# Shaping an antibody interface around a helical methionine of YcnE

A methionine sits at the heart of this site on YcnE, a putative monooxygenase from Marinilabiliaceae. It projects from a helix, with aromatic residues nearby, a strand alongside and several charged side chains around the rim. The binder is an antibody Fv. All structures and binding effects here come from computer models, and none has been checked by experiment.

Target sequence: MILITVNFYPSAKHKEDFVLAFNKLAEASRKEDGCITYDIYPKGDGSSEFFLLEKWESKAKLDAHGKSAHFVEFMNAPKEWYEKETKITVYNAKEIE

Starting Fv: VH: QVQLQQPGAELVKPGASVKVSCKASGYTSTFSFLYWVKQRPGQGLEWIGRIIPVLLLTNYNQKFKGKATLTVDKSSSTAYMQLSSLTSEDSAVYYCAIDGPSGPEPGNYWGQGTSVTVSS VL: DIVMTQSQKFMSTSVGDRVSVTCKASQNVKNLVAWYQQKPGQSPKALIYSASYRESGVPDRFTGSGSGTDFTLTISNVQSEDLAEYFCQQQQSLPFTFGAGTKLELK

Predicted structure:
């Protein structure tokens, strides 16, 4: 299983732009074969920060996601939306039984 | 200070392959787009494809699918483009470039280019 | 593929002038256009991203404008070091195609 964590840092000015674009990405991503989890959470402190948790069945399914029109469109979002670099971490993960 | 170091020239035979390196130094971002551009003499720029190193994801211009293969070696901070089944049409200058991270900080950096010459 | 058209291949100007380089996309690319400068024997240098945002270290005499299909790079108070070739690029849809370039020459 591939586990991905993402921290997004949109500016307050562009928070609504980010949320609209992300909701479109998430709706399409959850329908993909091999998408186990695609959940975004606000930080909960009133900031514009968001945390995304992704789980994919395999690297091959993640590769298919990375070629999708909805992923490509989201990744082409304007640089000025963000006040900090997006942080992405990728794991090979297994649930402890 | 970000620098992308490419070899200056590669002389190769028709039908062979060549692997062009692009070594990044001074670049500390964990999320970037590394892409490659072709320029023939007196002609414009052609976008070949990109790699997103943190995800190991590639996107290709369809014209270069099967011709170009993009890889990265994270341990050496080096990206590679392999060109296969070389013909005279592949003779060009090839640039690597990094499009920097999200945010207000600028981050578009180019290598000096590698001149690939395909000749018998 | 989205075609980026730079209708003028050459433009003549003088130091101190104001010049505008135009670029037209074959379909809507929103504001996702970049501009590059290339001098002979050098690699391209990024000037503008997202139609109107200057890259770091780019003089403020370079300004970008436009959205949708019509884009302009304006150089006010042209300097001798600005004599180069200028390319637009759309970043909306793969492949991220370039215009054919516009060479700015001294009168």
């Amino acid at each position: 299983m591939i586990l991905i964590t993402v921290n997004f840092y949109p500016s307050a000015k562009h928070k609504e732009d980010f949320v609209l674009a992300f909701n479109k990405l998430a709706e399409a991503s959850r329908k993909e074969d091999g998408c186990i989890t695609y959940d975004i959470y606000p930080k909960g402190d009133g900031s514009s920060e968001f945390f995304l948790l992704e789980k994919w069945e395999s690297k091959a399914k993640l590769d298919a996601h990375g070629k999708s029109a909805h992923f490509v469109e989201f990744m082409n979002a304007p640089k000025e939306w963000y006040e900090k670099e997006t942080k992405i971490t990728v794991y090979n993960a297994k649930e402890i039984e | 200070q970000v620098q992308l170091q490419q070899p200056g020239a590669e002389l190769v035979k028709p039908g062979a392959s060549v692997k062009v390196s692009c070594k990044a130094s001074g670049y500390t971002s964990t999320f970037s787009f590394l892409y490659w551009v072709k320029q023939r003499p007196g002609q414009g720029l052609e976008w070949i494809g990109r790699i997103i190193p943190v995800l190991l994801l590639t996107n290709y211009n369809q014209k270069f699918k099967g011709k170009a293969t993009l890889t990265v070696d994270k341990s050496s901070s080096t990206a590679y483009m392999q060109l296969s089944s070389l013909t005279s049409e592949d003779s060009a200058v090839y640039y690597c470039a990094i499009d920097g991270p999200s945010g207000p900080e600028p981050g578009n950096y180019w290598g000096q280019g590698t001149s690939v010459t395909v000749s018998s | 593929d989205i075609v980026m058209t730079q209708s003028q291949k050459f433009m003549s100007t003088s130091v101190g002038d104001r010049v505008s380089v135009t670029c037209k996309a074959s379909q809507n690319v929103k504001n996702l256009v970049a501009w590059y400068q290339q001098k002979p024997g050098q690699s391209p240098k990024a000037l503008i991203y997202s139609a109107s945002y200057r890259e770091s270290g780019v003089p403020d005499r370079f300004t970008g404008s436009g959205s949708g299909t019509d884009f302009t790079l304006t150089i006010s108070n042209v300097q001798s070091e600005d004599l180069a070739e200028y390319f637009c690029q759309q970043q909306q849809s793969l492949p991220f195609t370039f215009g054919a370039g516009t060479k700015l020459e001294l009168k």

HC and LC mark the antibody's heavy and light chains, and residues with neither label belong to the target. Numbering is sequential along each chain rather than following an antibody scheme.

At the start, HC F31 and HC F33 meet that methionine, M75, while CDR-H2 covers F71 and I88. CDR-H3 runs beside Y82 and E85, and the light chain contacts V72, N76 and the stretch from P78 to E80. Each design is compared with the working design, the best so far, which is replaced only when a variant improves on it.

## 1. HC R50K

HC R50K sharply reduces predicted binding. The CDR-H2 arginine only grazes V72 and N76, yet with lysine the complex can no longer be modeled reliably. Both residues are positive, so the difference may lie in arginine's longer reach and flat, hydrogen-bonding guanidinium group. The sparse contacts do not explain a loss this large.

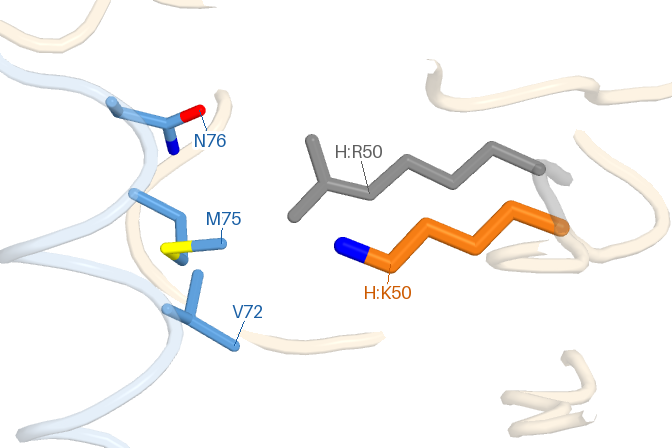
HC R50K near V72, M75 and N76, with the old side chain in gray, the new one in orange and target residues in blue. These views use one predicted model apiece and draw its polar contacts as dashes; some don't hold up in repeat predictions, and the text doesn't count them.

## 2. HC F31I

With HC F31I, the Fv is a poorer predicted binder. The CDR-H1 phenylalanine spans M75 on the helix, T86 in the loop and I88 on the strand. Isoleucine keeps T86 and I88 but no longer reaches M75. It is still hydrophobic, so its shorter shape, branched close to the backbone, is the likelier problem.

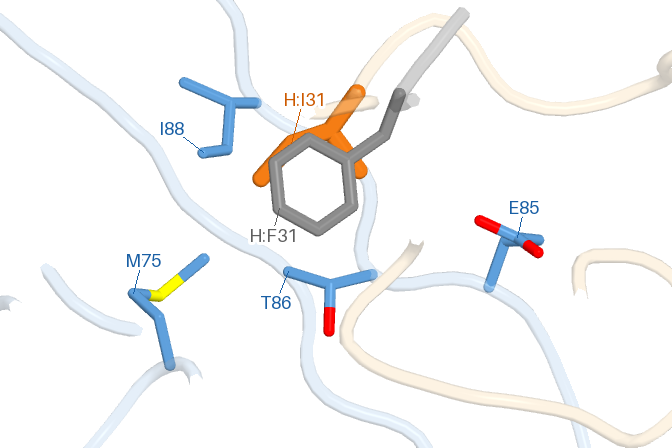
HC F31I with M75, E85, T86 and I88.

## 3. HC F31W

HC F31W is predicted to be very harmful. Where phenylalanine fits against M75, T86 and I88, tryptophan leaves the binding mode uncertain. Aromatic character alone is evidently not enough, and the fused ring may be too large for the space between helix and strand.

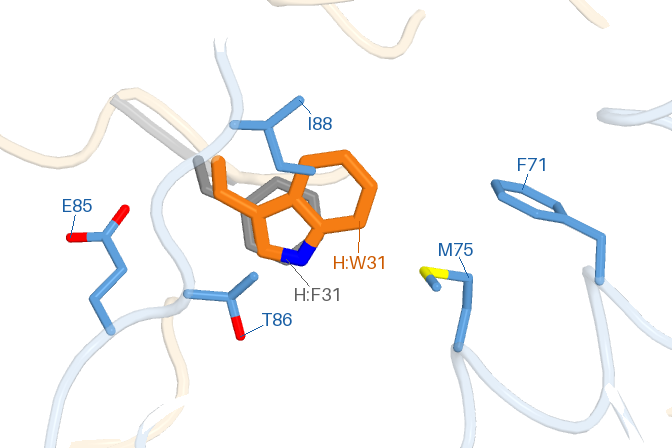
HC F31W among F71, M75, E85, T86 and I88.

## 4. HC S102R + P104N

For HC S102R + P104N, predicted binding is greatly reduced. In the working design, HC S102 touches Y82 and pairs its backbone with that of E85, while HC P104 rests against E83. No dependable complex emerges for the variant. A long cation may fit poorly beside Y82, and losing proline may loosen CDR-H3, but the two effects cannot be separated.

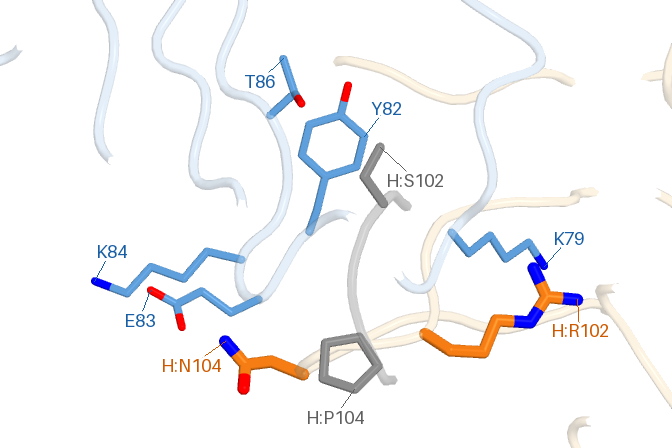
HC S102R + P104N laid onto the earlier design's pose, beside K79, Y82, E83, K84 and T86.

## 5. HC L55N

HC L55N is predicted to diminish binding severely. This CDR-H2 leucine lightly brushes I4, K59, F71, I88 and V90, a mostly nonpolar set, and the asparagine variant has no trustworthy placement. An amide here would probably give up water without finding hydrogen-bond partners. Even loose contact with such a patch may call for a hydrophobic side chain.

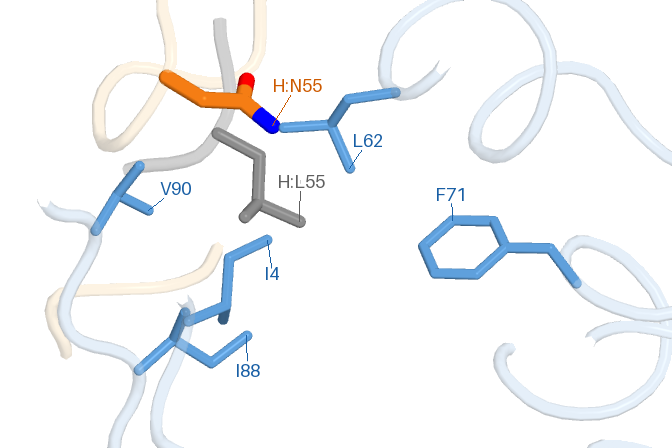
HC L55N facing I4, L62, F71, I88 and V90.

## 6. HC S102Y + LC K30Y

HC S102Y + LC K30Y makes a far poorer predicted binder. One substitution puts a bulky ring where serine lies against Y82, and the other removes the CDR-L1 lysine that forms a salt bridge with E73. The modeled complex is too uncertain to show new contacts, so crowding, the lost charge pair or both could be responsible.

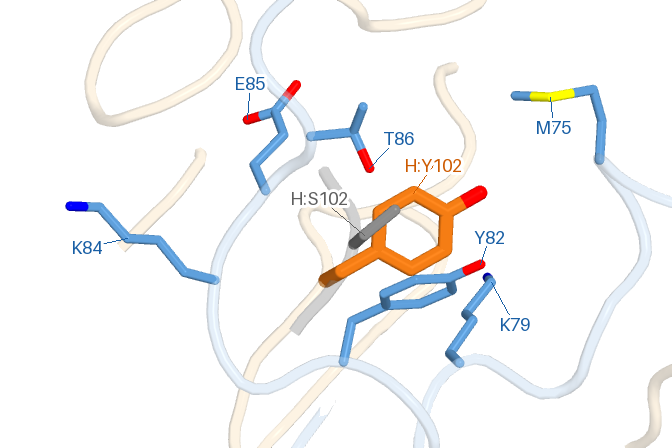
HC S102Y with M75, K79, Y82, K84, E85 and T86.

## 7. HC S102L + G103S

With HC S102L + G103S, predicted binding is improved. HC L102 keeps the Y82 contact and also reaches F8, F74 and M75, while its backbone hydrogen bonding moves from E85 to T86. HC G103 only skimmed the target's loop, whereas HC S103 lies against E85 and hydrogen bonds to the T86 backbone.

Nearby, HC P104 gains Y82 and K84, and LC Y49 gains P78. The HC P101 contact with E85 and the salt bridge from LC E55 to K79 are lost. Filling an aromatic-lined pocket with leucine is a plausible source of the gain, although the serine may share the credit. Both substitutions enter the working design.

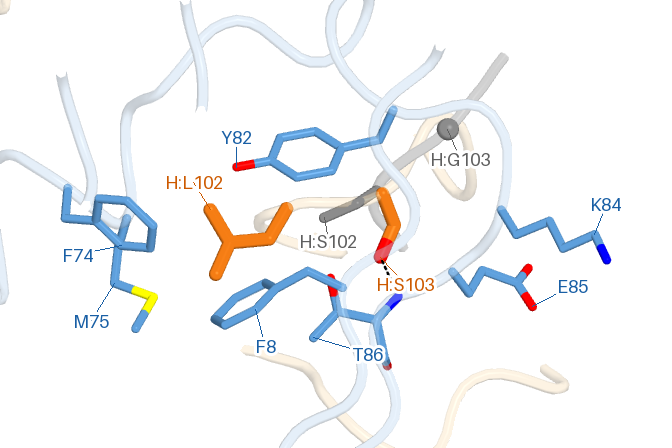
HC S102L + G103S with F8, F74, M75, Y82, K84, E85 and T86.

## 8. HC F33K

HC F33K reduces predicted binding. The CDR-H1 ring lies against M75, while lysine gives that up and only grazes N76. HC I52 also loses F71, and HC S103 loses its bond to T86. New contacts, including HC R50 with the G66 backbone and HC P101 with M75, do not compensate. Methionine's nonpolar side chain is likely better served by a ring than by a charged amine.

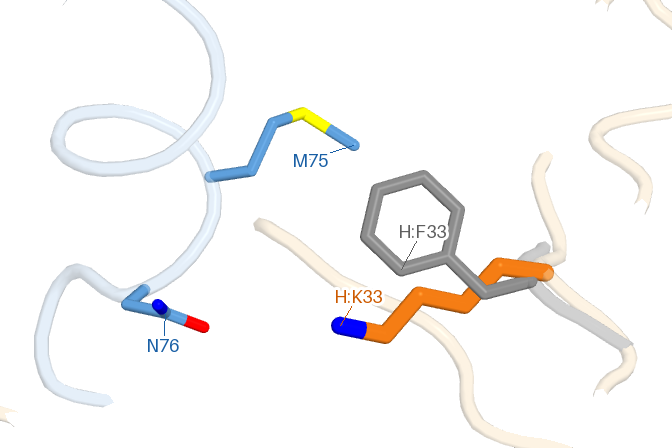
HC F33K beside M75 and N76.

## 9. HC F31L + S103T

HC F31L + S103T leaves predicted binding essentially unchanged. HC L31 keeps I88 but loses M75 and T86, and HC T103 stays against E85 without the hydrogen bond to T86. Meanwhile HC P101 picks up M75 and LC E55 regains K79, though LC K30 comes near the like-charged K24.

Gains and losses may cancel. The outcome shows that HC position 31 need not always touch M75, perhaps because another residue can cover it. With no improvement, neither substitution is kept.

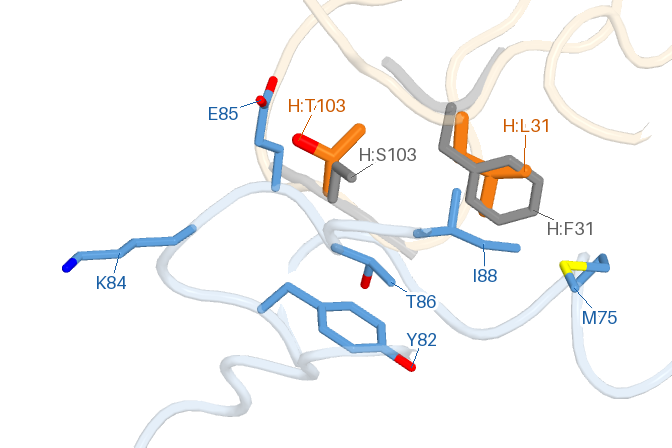
HC F31L + S103T with M75, Y82, K84, E85, T86 and I88.

## 10. HC L57E

HC L57E is predicted to do serious harm to binding. The CDR-H2 leucine rests against D63, and the glutamate variant cannot be placed with confidence. Putting a carboxylate next to an aspartate probably adds repulsion while removing nonpolar surface, even with K59 and K67 nearby.

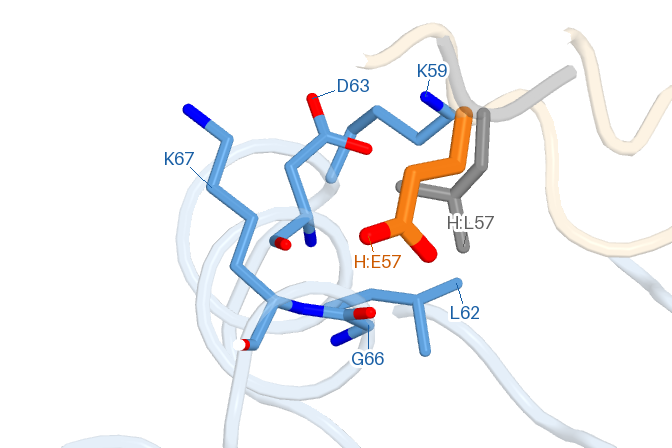
HC L57E laid onto the earlier design's pose, near K59, L62, D63, G66 and K67.

## 11. HC S103K

After HC S103K, predicted binding falls steeply. Serine sits against E85 and bonds to the T86 backbone, while lysine yields no reliable complex. A salt bridge to E85 might seem available, but this position lies close against the target's loop. It may only have room for something short, such as glycine, serine or threonine.

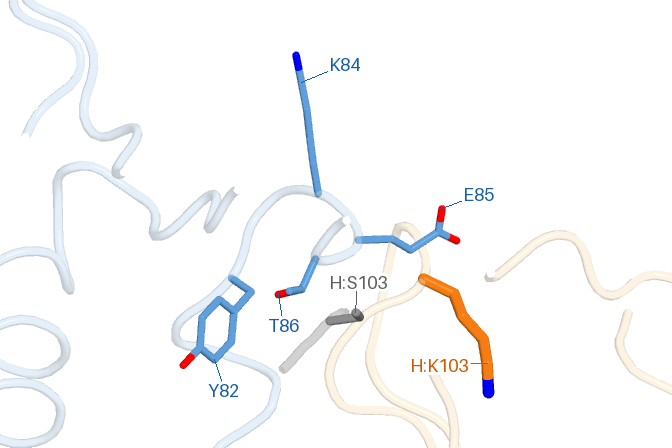
HC S103K laid onto the earlier design's pose, next to Y82, K84, E85 and T86.

## 12. HC F31A + LC Q91K

HC F31A + LC Q91K is predicted to diminish binding greatly. Alanine loses M75 and makes only faint contact with T86 and I88. In CDR-L3, LC K91 preserves the backbone hydrogen bond to N76. HC P101 gains M75, but HC S103 loses its T86 bond and LC Y49 leaves P78. The gap left by the ring is a likely cost, though the added charge could also contribute.

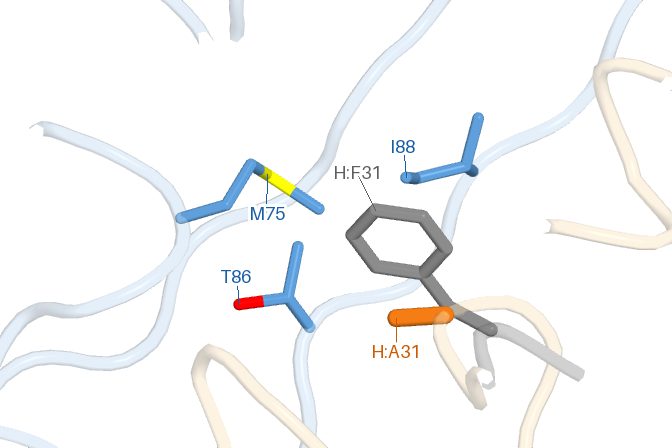
HC F31A with M75, T86 and I88.

## 13. HC F31H + L102F

HC F31H + L102F gives a poorer predicted binder. Histidine trades M75 and T86 for K87, keeps I88 and adds a hydrogen bond to the I88 backbone. HC F102 touches F74, M75, Y82 and T86, but loses F8 and the backbone hydrogen bonds to T86.

HC S103 also loses its T86 bond and HC P104 leaves E83 and K84, while HC N59 gains a bond to G66. The pattern suggests that CDR-H3 is displaced, but neither substitution can be blamed alone.

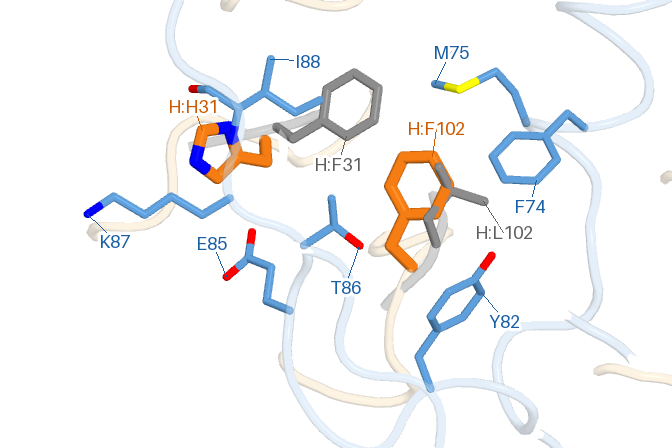
HC F31H + L102F with F74, M75, Y82, E85, T86, K87 and I88.

## 14. HC L102Y

On its own, HC L102Y is predicted to be harmful. Tyrosine reaches F8, F74, M75 and Y82 as leucine does, and touches T86, but the hydrogen bonds from HC positions 102 and 103 to T86 disappear. HC P104 also loses Y82 and E83. Gains at F71, G66 and N76 do not make up the difference. As with phenylalanine, the rigid ring seems to occupy the pocket at the expense of the surrounding loop's fit.

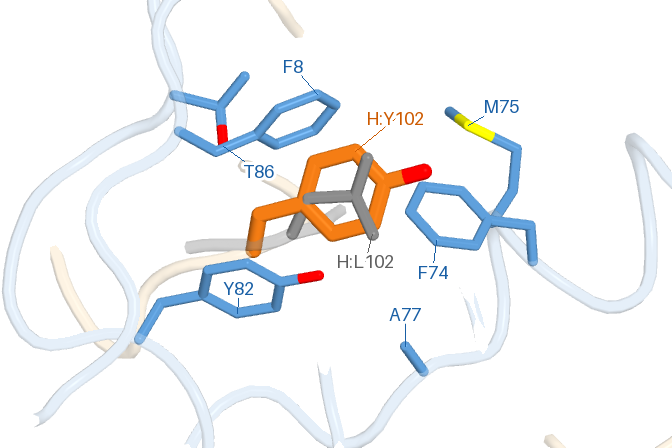
HC L102Y with F8, F74, M75, A77, Y82 and T86.

## 15. HC I52N + N59S

Predicted binding is much reduced by HC I52N + N59S. In the working design's CDR-H2, HC I52 contacts F71 and HC N59 only skims G66 and K67. The variant has no convincing bound arrangement. Replacing a hydrophobic partner of F71 with an amide is the more obvious suspect, although the serine's effect is not isolated.

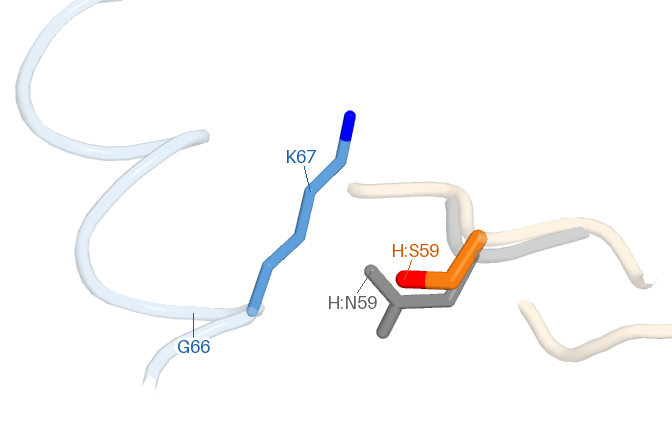
HC N59S laid onto the earlier design's pose, beside G66 and K67.

## 16. HC P101R

HC P101R makes the Fv a much poorer predicted binder. The CDR-H3 proline only brushes M75, whereas arginine lies against it and hydrogen bonds to its backbone and to N76. Other polar contacts appear, including the salt bridge from LC E55 to K79, while HC F31 and HC S103 lose their interactions with T86.

The contact changes do not readily explain so large a drop. Burying a bulky charged group beside methionine may cost more than its hydrogen bonds repay.

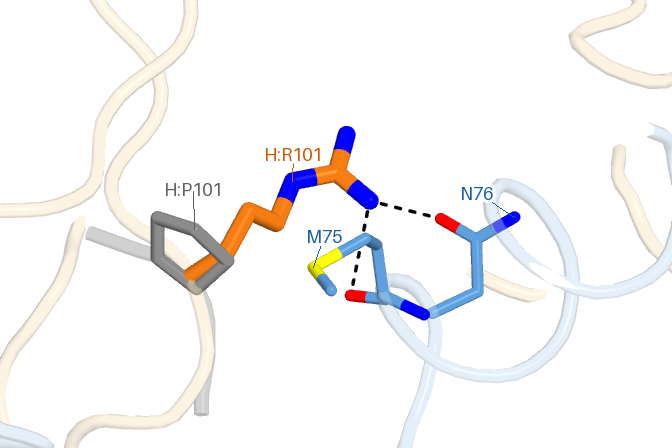
HC P101R next to M75 and N76.

## 17. HC F33W + P104F

HC F33W + P104F strongly diminishes predicted binding. Tryptophan preserves the M75 contact, but HC F104 keeps only E83, losing the proline's contacts with Y82 and K84. The HC S103 bond to T86 and the LC Y49 contact with P78 also go. HC P101 gains M75, and LC K30 approaches K24. Added bulk or the loss of proline's backbone constraint could be disturbing the fit.

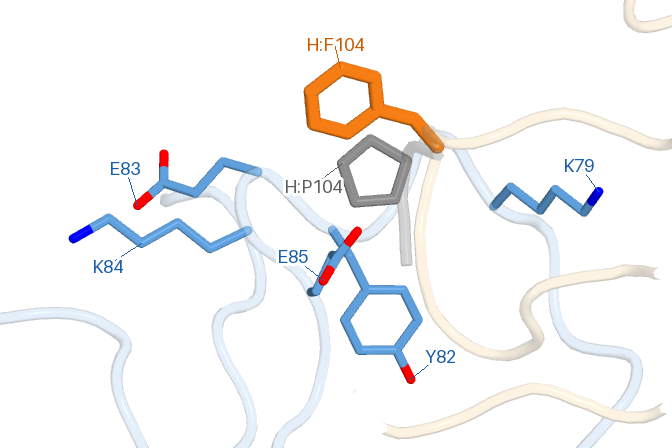
HC P104F with K79, Y82, E83, K84 and E85.

## 18. HC P101V

HC P101V is predicted to boost binding. Valine turns proline's glancing touch on M75 into proper packing, without arginine's charge or length. HC R50 gains a hydrogen bond to N76, and HC L57 gains L62 and F71.

HC L56 loses its backbone bond to K59, HC S103 loses its bond to T86, and HC L102 loses its backbone pairing with T86 while keeping another hydrogen bond to that residue. Better nonpolar contact appears to outweigh these losses, and the substitution joins the working design.

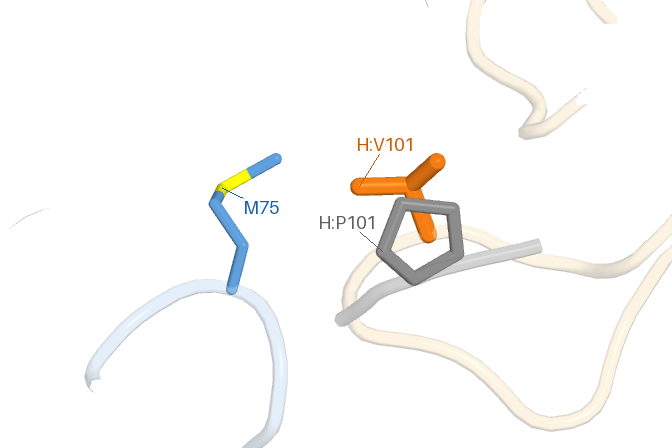
HC P101V beside M75.

## What this target wants from a binder

The best design overall carries HC P101V + S102L + G103S. It is a far better predicted binder than the starting Fv, and its interface is modeled with confidence.

Final Fv: VH: QVQLQQPGAELVKPGASVKVSCKASGYTSTFSFLYWVKQRPGQGLEWIGRIIPVLLLTNYNQKFKGKATLTVDKSSSTAYMQLSSLTSEDSAVYYCAIDGVLSPEPGNYWGQGTSVTVSS VL: DIVMTQSQKFMSTSVGDRVSVTCKASQNVKNLVAWYQQKPGQSPKALIYSASYRESGVPDRFTGSGSGTDFTLTISNVQSEDLAEYFCQQQQSLPFTFGAGTKLELK

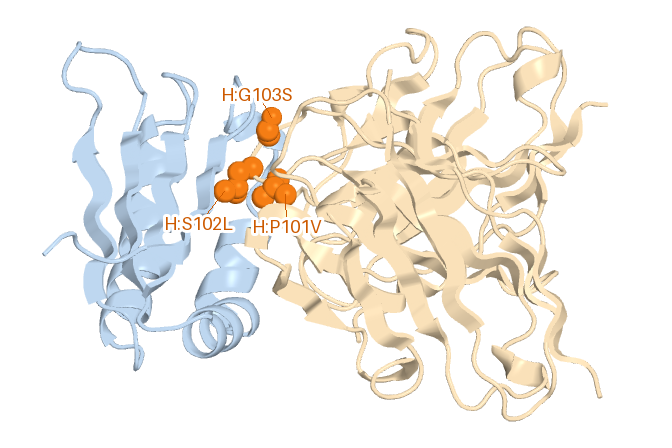
The whole final complex, with the target in pale blue, the binder in pale orange and side chains that differ from the start as orange spheres.

The predictions favor a well-fitted hydrophobic surface around M75. Phenylalanines at HC 31 and 33 and a compact valine at HC 101 surround it, while leucine at HC 102 enters the pocket it forms with F8, F74 and Y82. Leucine at HC 31 appears tolerable alongside HC S103T. In CDR-H2, nonpolar residues at HC 52, 54, 55 and 57 cover L62, F71 and I88.

Polar contacts complete the modeled interface. HC R50 and the LC Q92 backbone bond to N76, HC D99 pairs with K79, and LC N31 and LC S50 bond to E80. Next to the target's loop, the models favor a short residue at HC 103, and both designs that replace HC P104 fare badly, though each has a second substitution.

The predictions argue against lysine or arginine beside M75, lysine at HC 50 or 103, an acid facing D63 and polar replacements on the CDR-H2 hydrophobic patch. They also disfavor tryptophan at HC 31 and aromatic rings at HC 102. Across these models, a nonpolar side chain of suitable size and shape is a better guide than added bulk or extra hydrogen bonds.